# A minibinder on the surface of a BetI-type repressor

The binder covers a patch of the C-terminal domain of a BetI-type transcriptional repressor from Rhodococcus hoagii, formed by several helices and their adjoining loops.

Target: MRHYFPNSEDMLAEALSLARAQQRRRIDSMVVSATPQQHVKQLWREALPLTEESRLEAQVWLAVQVAIKTTRVAEVLDSIDAELDHLCEWTATVLAPASAPAVTGAEIRAFTDGLTMNAVLRPRTFSFDQVAILFDSYLARLQ

Starting binder, 64 residues: MREKRPLEGFGYRSYGDVAIAYRREGKEKAAELAEEVIRRARERNIDEERVRSYLEEVARAARA

Modelled complex:
Amino acid sequence: MRHYFPNSEDMLAEALSLARAQQRRRIDSMVVSATPQQHVKQLWREALPLTEESRLEAQVWLAVQVAIKTTRVAEVLDSIDAELDHLCEWTATVLAPASAPAVTGAEIRAFTDGLTMNAVLRPRTFSFDQVAILFDSYLARLQ
Amino acid sequence: MREKRPLEGFGYRSYGDVAIAYRREGKEKAAELAEEVIRRARERNIDEERVRSYLEEVARAARA
Repeated sequence: MRHYFPNSEDMLAEALSLARAQQRRRIDSMVVSATPQQHVKQLWREALPLTEESRLEAQVWLAVQVAIKTTRVAEVLDSIDAELDHLCEWTATVLAPASAPAVTGAEIRAFTDGLTMNAVLRPRTFSFDQVAILFDSYLARLQ
Repeated sequence: MREKRPLEGFGYRSYGDVAIAYRREGKEKAAELAEEVIRRARERNIDEERVRSYLEEVARAARA
């Protein structure tokens, strides 16, 4: 009879919660610019894998996406998704003019999720500098 | 020797909520949320006048 390690899914939930807490601490300590446009850009620079620390956090997030999910893991993910969806909607609201063809929070989410996935899976091609360049170019096209 | 307090010291979500409310829920709801943000900033010793100025920029951006 093989020993079951019931905390393997608990370890994923804990790792994900720790990654989230690390990101939140960086956000809470940053100096915020005077404009909401720069503010959402600052938030994205903490959320995107632009440093060794944030890339490790993104690795945990991506690993959880492909795992069989317990209720606890799913609850943490749902909370993270709600925060990301909110940031995407806020970004669309303050960067894309109301009079132009709408970019949706969902479109921003698709782009930033794809950028994050590539930074984790293909770090030689998607270096920290390349991720920053691609993101800045994307946001500039929304304005 | 105290470090500068960030504007979103009660979470970045609060400013996003105000922006989104201007587009989706109307001016009255957005103003209600904005005043709540200012009240919490006061409680946390964050510069209220800077918060008010920032929230005016949020309103302007959401309307544009």

All structures and effects here come from computation, not experiment. Each round mutates the template, the best design so far, and is compared with it.

## The H86 helix and the V32 loop

Computed for I to F at position 20: much weaker binding. In the template, this first-helix isoleucine lies against the target's H86, E89 and W90. The variant has no reliable pose, perhaps because the ring is too bulky.

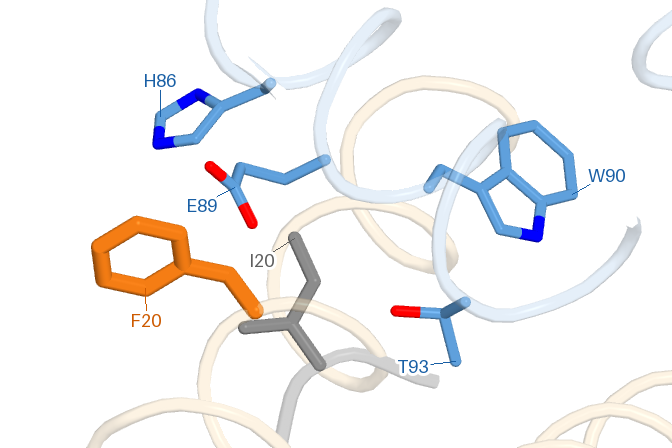
I to F at position 20 near H86, E89 and W90, with the old side chain gray, the new one orange and target residues blue. Dashes in these pictures mark polar contacts in a single prediction; only those that persist from model to model count as bonds in the text.

Introduce R to Y at position 50 and the prediction is essentially no shift in binding. The third-helix arginine only grazes target residues V32 to A34. Tyrosine rests on V32 and hydrogen-bonds to the V32 and S33 backbone, but earns no place in the template.

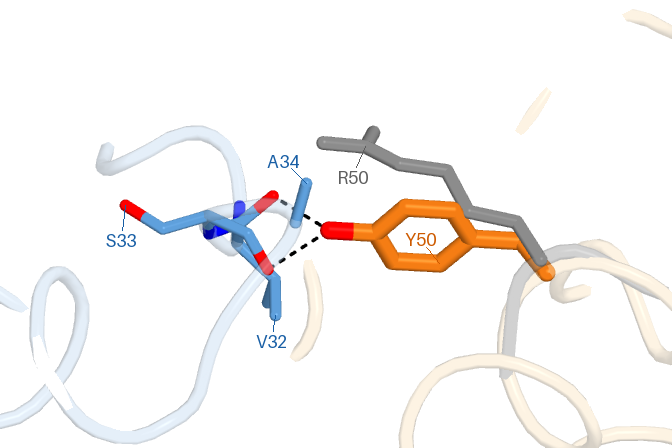
R to Y at position 50 near V32, S33 and A34.

Together, R to Y at position 50 and Y to I at position 54 compromise predicted affinity. The template's Y54 covers target residues A34 to P36 and hydrogen-bonds to H39; the variant docks uncertainly. Since Y50 alone is neutral, suspicion falls on I54.

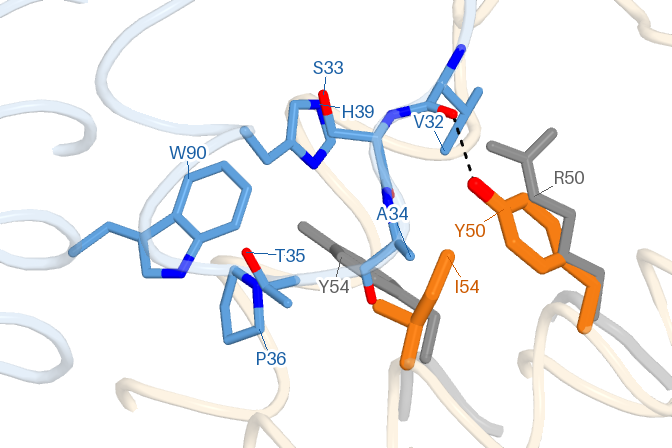
R to Y at position 50 and Y to I at position 54 near V32, P36 and H39.

## Around W90 and T93

Computed for I to V at position 20 with R to Y at position 23: far weaker binding. Valine shortens the side chain facing the target's W90, while tyrosine replaces an arginine that hydrogen-bonds to the T93 and A96 backbone. No dependable pose emerges, and either mutation could be responsible.

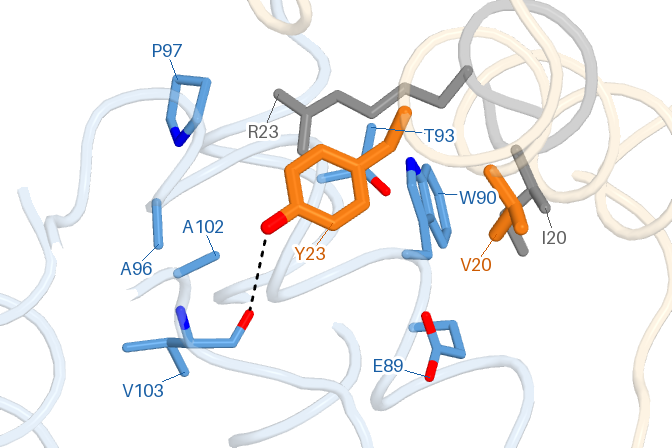
I to V at position 20 and R to Y at position 23 near W90, T93 and A96.

Introduce G to P at position 16 and modelled binding declines. The glycine skims the target's H86 and W90. Proline leaves the pose unresolved, plausibly because it disrupts the first helix's backbone hydrogen bonding.

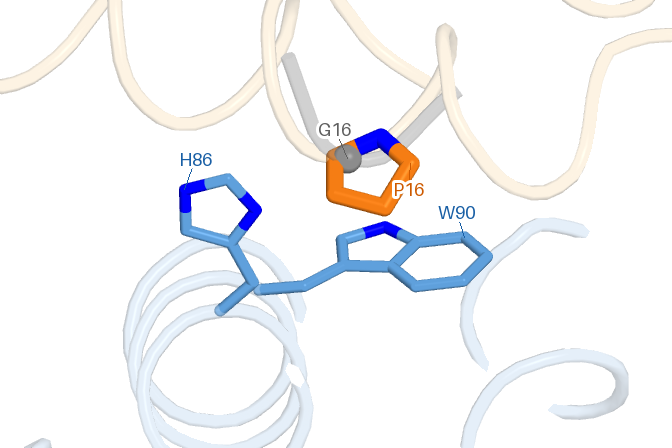
G to P at position 16 near H86 and W90.

Pairing P to V at position 6 with G to A at position 16 spares predicted affinity. Loop position 6 gives up a faint contact with the target's V32, and the new alanine meets W90. The binder's Y15, however, leaves H39 and W90, and its D17 loses a backbone hydrogen bond to H86, so gains and losses may cancel. The template stands.

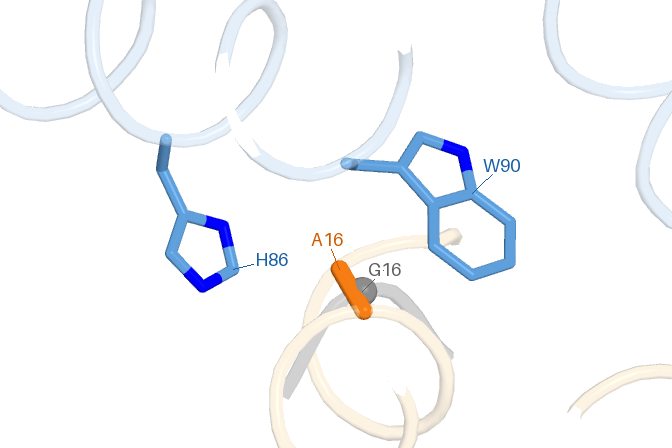
G to A at position 16 near H86 and W90.

## Around H39 and M30

Computed for Y to R at position 54: weaker binding. A flexible, charged chain replaces the ring that lies on the target's P36 and H39, and no trustworthy pose remains to explain the decline.

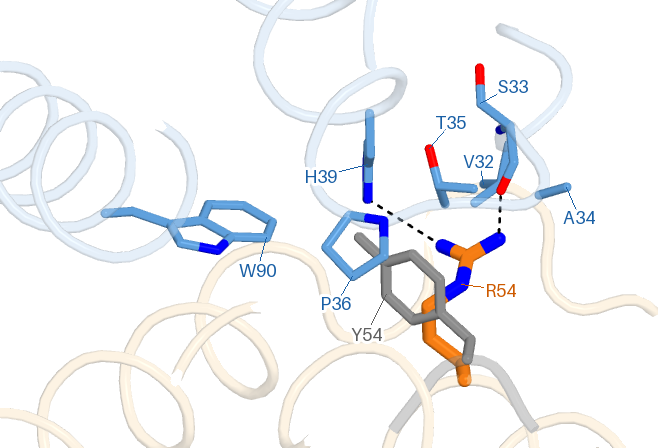
Y to R at position 54 near A34, P36 and H39.

Introduce E to I at position 8 with R to S at position 24 and predicted binding holds about level. Loop position 8 moves from the target's M30 to V32, and serine forfeits the salt bridge to E89. The binder's R23 gains backbone partners at P97 and S99, perhaps compensating, though I20 leaves H86 and A64 releases A98. Neither mutation is kept.

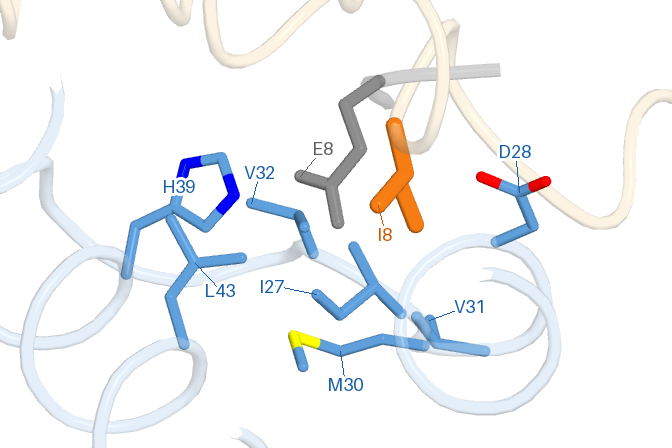
E to I at position 8 near M30 and V32.

The mutation E to D at position 8 boosts predicted affinity and enters the template. Glutamate lies against the target's M30, whereas the shorter aspartate only brushes D28. Keeping a charge off methionine might help, but the contacts offer no clear explanation.

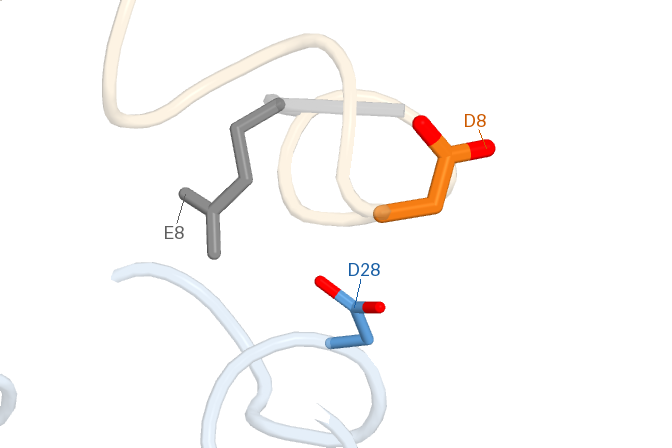
E to D at position 8 near D28, with the old binder laid onto the new pose.

Computed for Y to H at position 12 with V to N at position 58: tighter binding. Tyrosine in the first helix touches the target's I27, L43 and W90. Histidine keeps I27 and L43, reaches M30 and H39, and hydrogen-bonds to both H39 and the I27 backbone. In the third helix, asparagine makes lighter contact with P36 than valine does. Both mutations are carried forward, though this round cannot divide the credit.

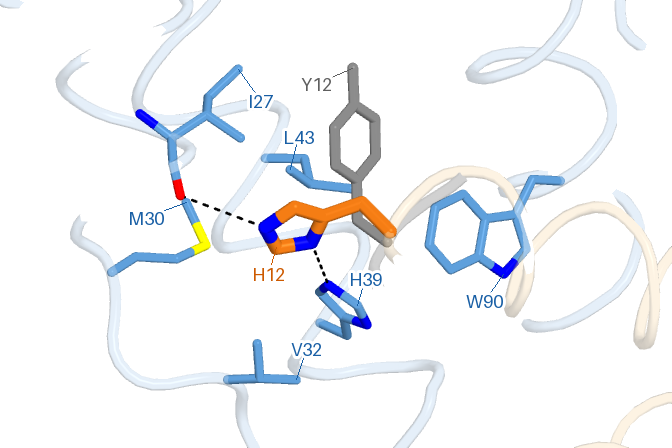
Y to H at position 12 near I27, M30, H39 and L43.

## From H86 across to P36 and A98

Introduce R to M at position 13 and what you get is a predicted decline in binding. Methionine keeps arginine's contact with the target's H86 and adds W90, but the binder's A61 and A64 lose V94 and A98. The local gain may come at the price of unseating the binder's C-terminal end.

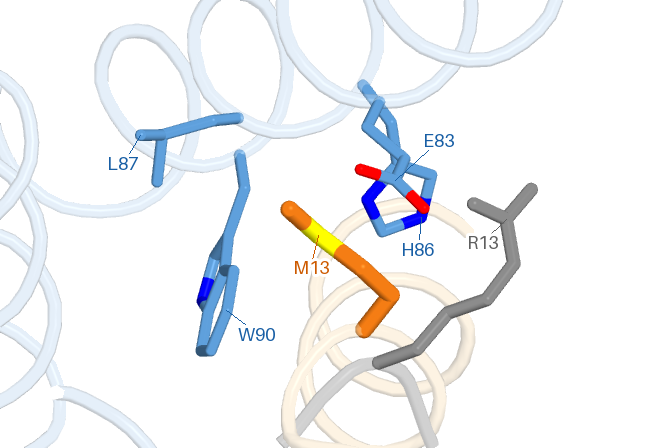
R to M at position 13 near H86 and W90.

The mutation Y to S at position 54 boosts modelled affinity and joins the template. Serine abandons tyrosine's contacts with the target's P36 and H39, and the binder's L7 leaves V32, but its N58 now hydrogen-bonds to W90. A small side chain may let the third helix settle closer, as the bulkier isoleucine and arginine, tried before N58 was present, might not.

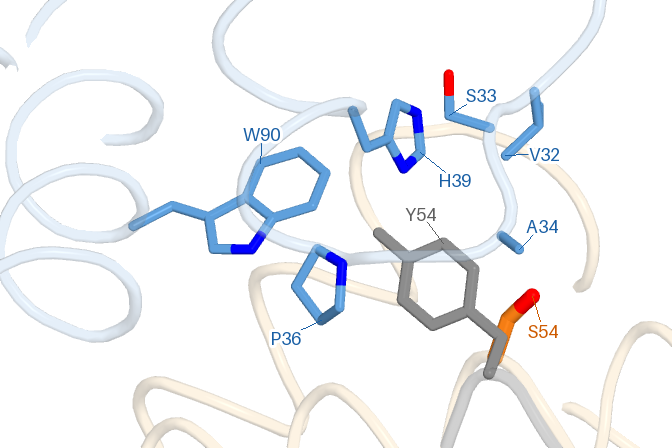
Y to S at position 54 near P36, H39 and W90.

Computed for A to S at position 64: much the same binding. This terminal residue hydrogen-bonds to the target's A98 backbone to backbone, which either amino acid can do. The binder's H12 also picks up W90, with no evident benefit, and alanine stays.

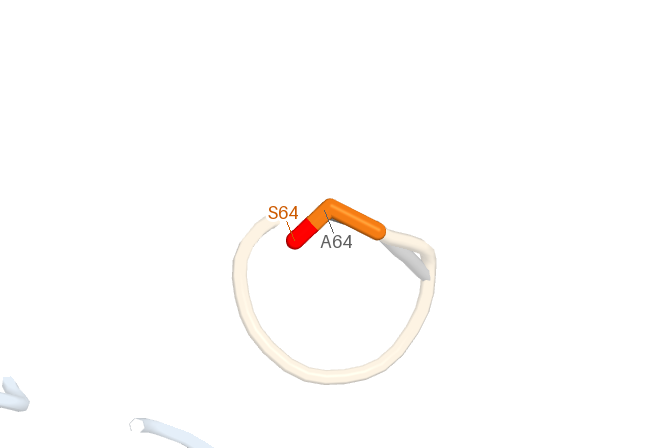
A to S at position 64, with no target residue close enough to draw.

## The face of the first helix

Introduce I to F at position 20 into the current template and predicted binding again falls steeply. Isoleucine's fit against the target's H86, E89 and W90 gives way to an uncertain pose, suggesting that changes elsewhere have made no room for a ring.

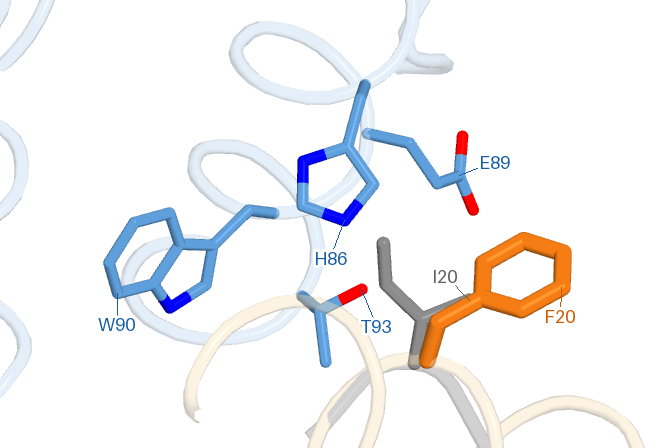
I to F at position 20 near H86, E89 and W90, with the variant laid onto the earlier design's pose.

Combining Y to L at position 15 with R to K at position 24 severely compromises predicted affinity. The template's Y15 lies on the target's H39 and W90, and its R24 pairs with E89; the variant finds no convincing pose. Lysine keeps the charge, and S24 was tolerated in an earlier pair, so the lost ring is the likelier cause, though it is not tested alone.

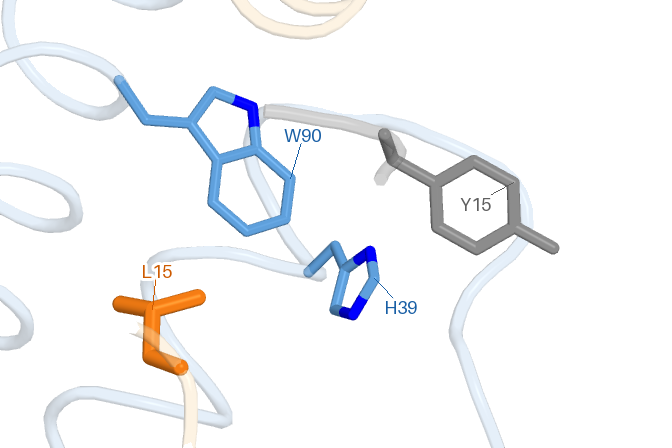
Y to L at position 15 near H39 and W90, with the variant laid onto the earlier design's pose.

Computed for H to Y at position 12: far weaker binding. Tyrosine still touches the target's I27 and L43, but both hydrogen bonds vanish, along with the M30 and H39 contacts, and the binder's I20 leaves H86. This reversal isolates histidine's value in the current template: its compact ring appears to satisfy polar groups within an otherwise greasy pocket.

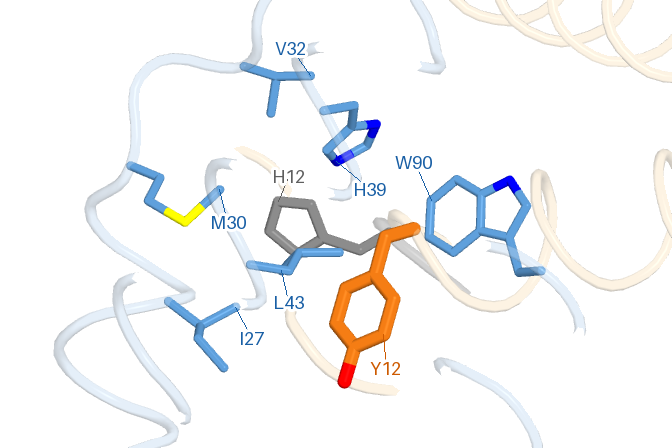
H to Y at position 12 near I27, M30, H39 and L43.

Introduce G to E at position 16 with N to V at position 58 and expected binding drops sharply. Glutamate puts bulk and charge where glycine skirts the target's H86 and W90, while valine cannot make asparagine's hydrogen bond to W90. With no credible pose, the two effects cannot be separated.

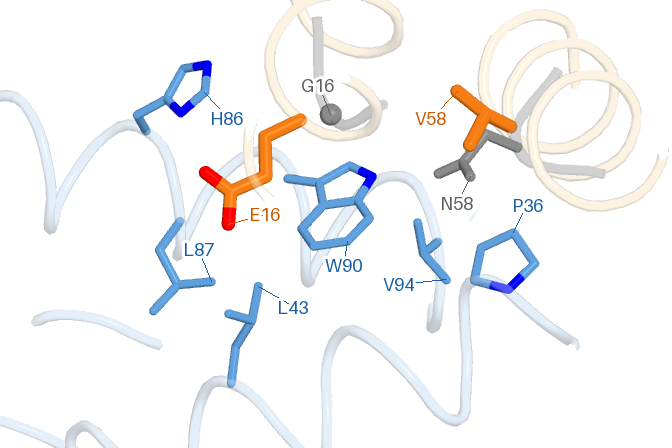
G to E at position 16 and N to V at position 58 near P36, H86 and W90.

## What the surface asks of a binder

The best design carries four mutations: E to D at position 8, Y to H at position 12, Y to S at position 54 and V to N at position 58. It has a confidently modelled interface and is predicted to bind far better than the starting binder.

Final binder: MREKRPLDGFGHRSYGDVAIAYRREGKEKAAELAEEVIRRARERNIDEERVRSSLEENARAARA

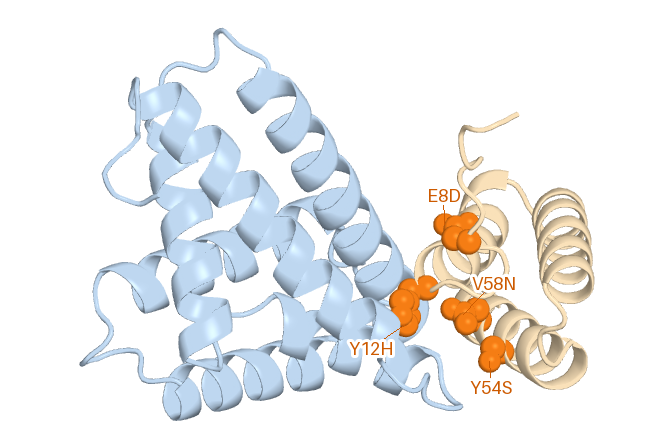
The final complex, with the target pale blue, the binder pale orange and the mutated side chains as orange spheres.

The predictions favor a first helix with histidine at 12, bonding to the target's H39 and I27 backbone, an aromatic residue at 15 against H39 and W90, and a medium aliphatic one at 20 against H86, E89 and W90. Around these, the binder's R13 and D17 meet H86, R23 reaches the T93 backbone, and R24 forms a possibly dispensable salt bridge with E89. In the third helix, the preference is for a small serine at 54 with asparagine at 58 bonding to W90, while E57 and A61 rest on P36 and V94. Loop position 8 does better with aspartate than glutamate.

The models argue against tyrosine at 12, methionine at 13, phenylalanine at 20, isoleucine or arginine at 54, and proline or probably any large residue at 16. Extra contacts at the rim, as at position 50, need not improve predicted binding.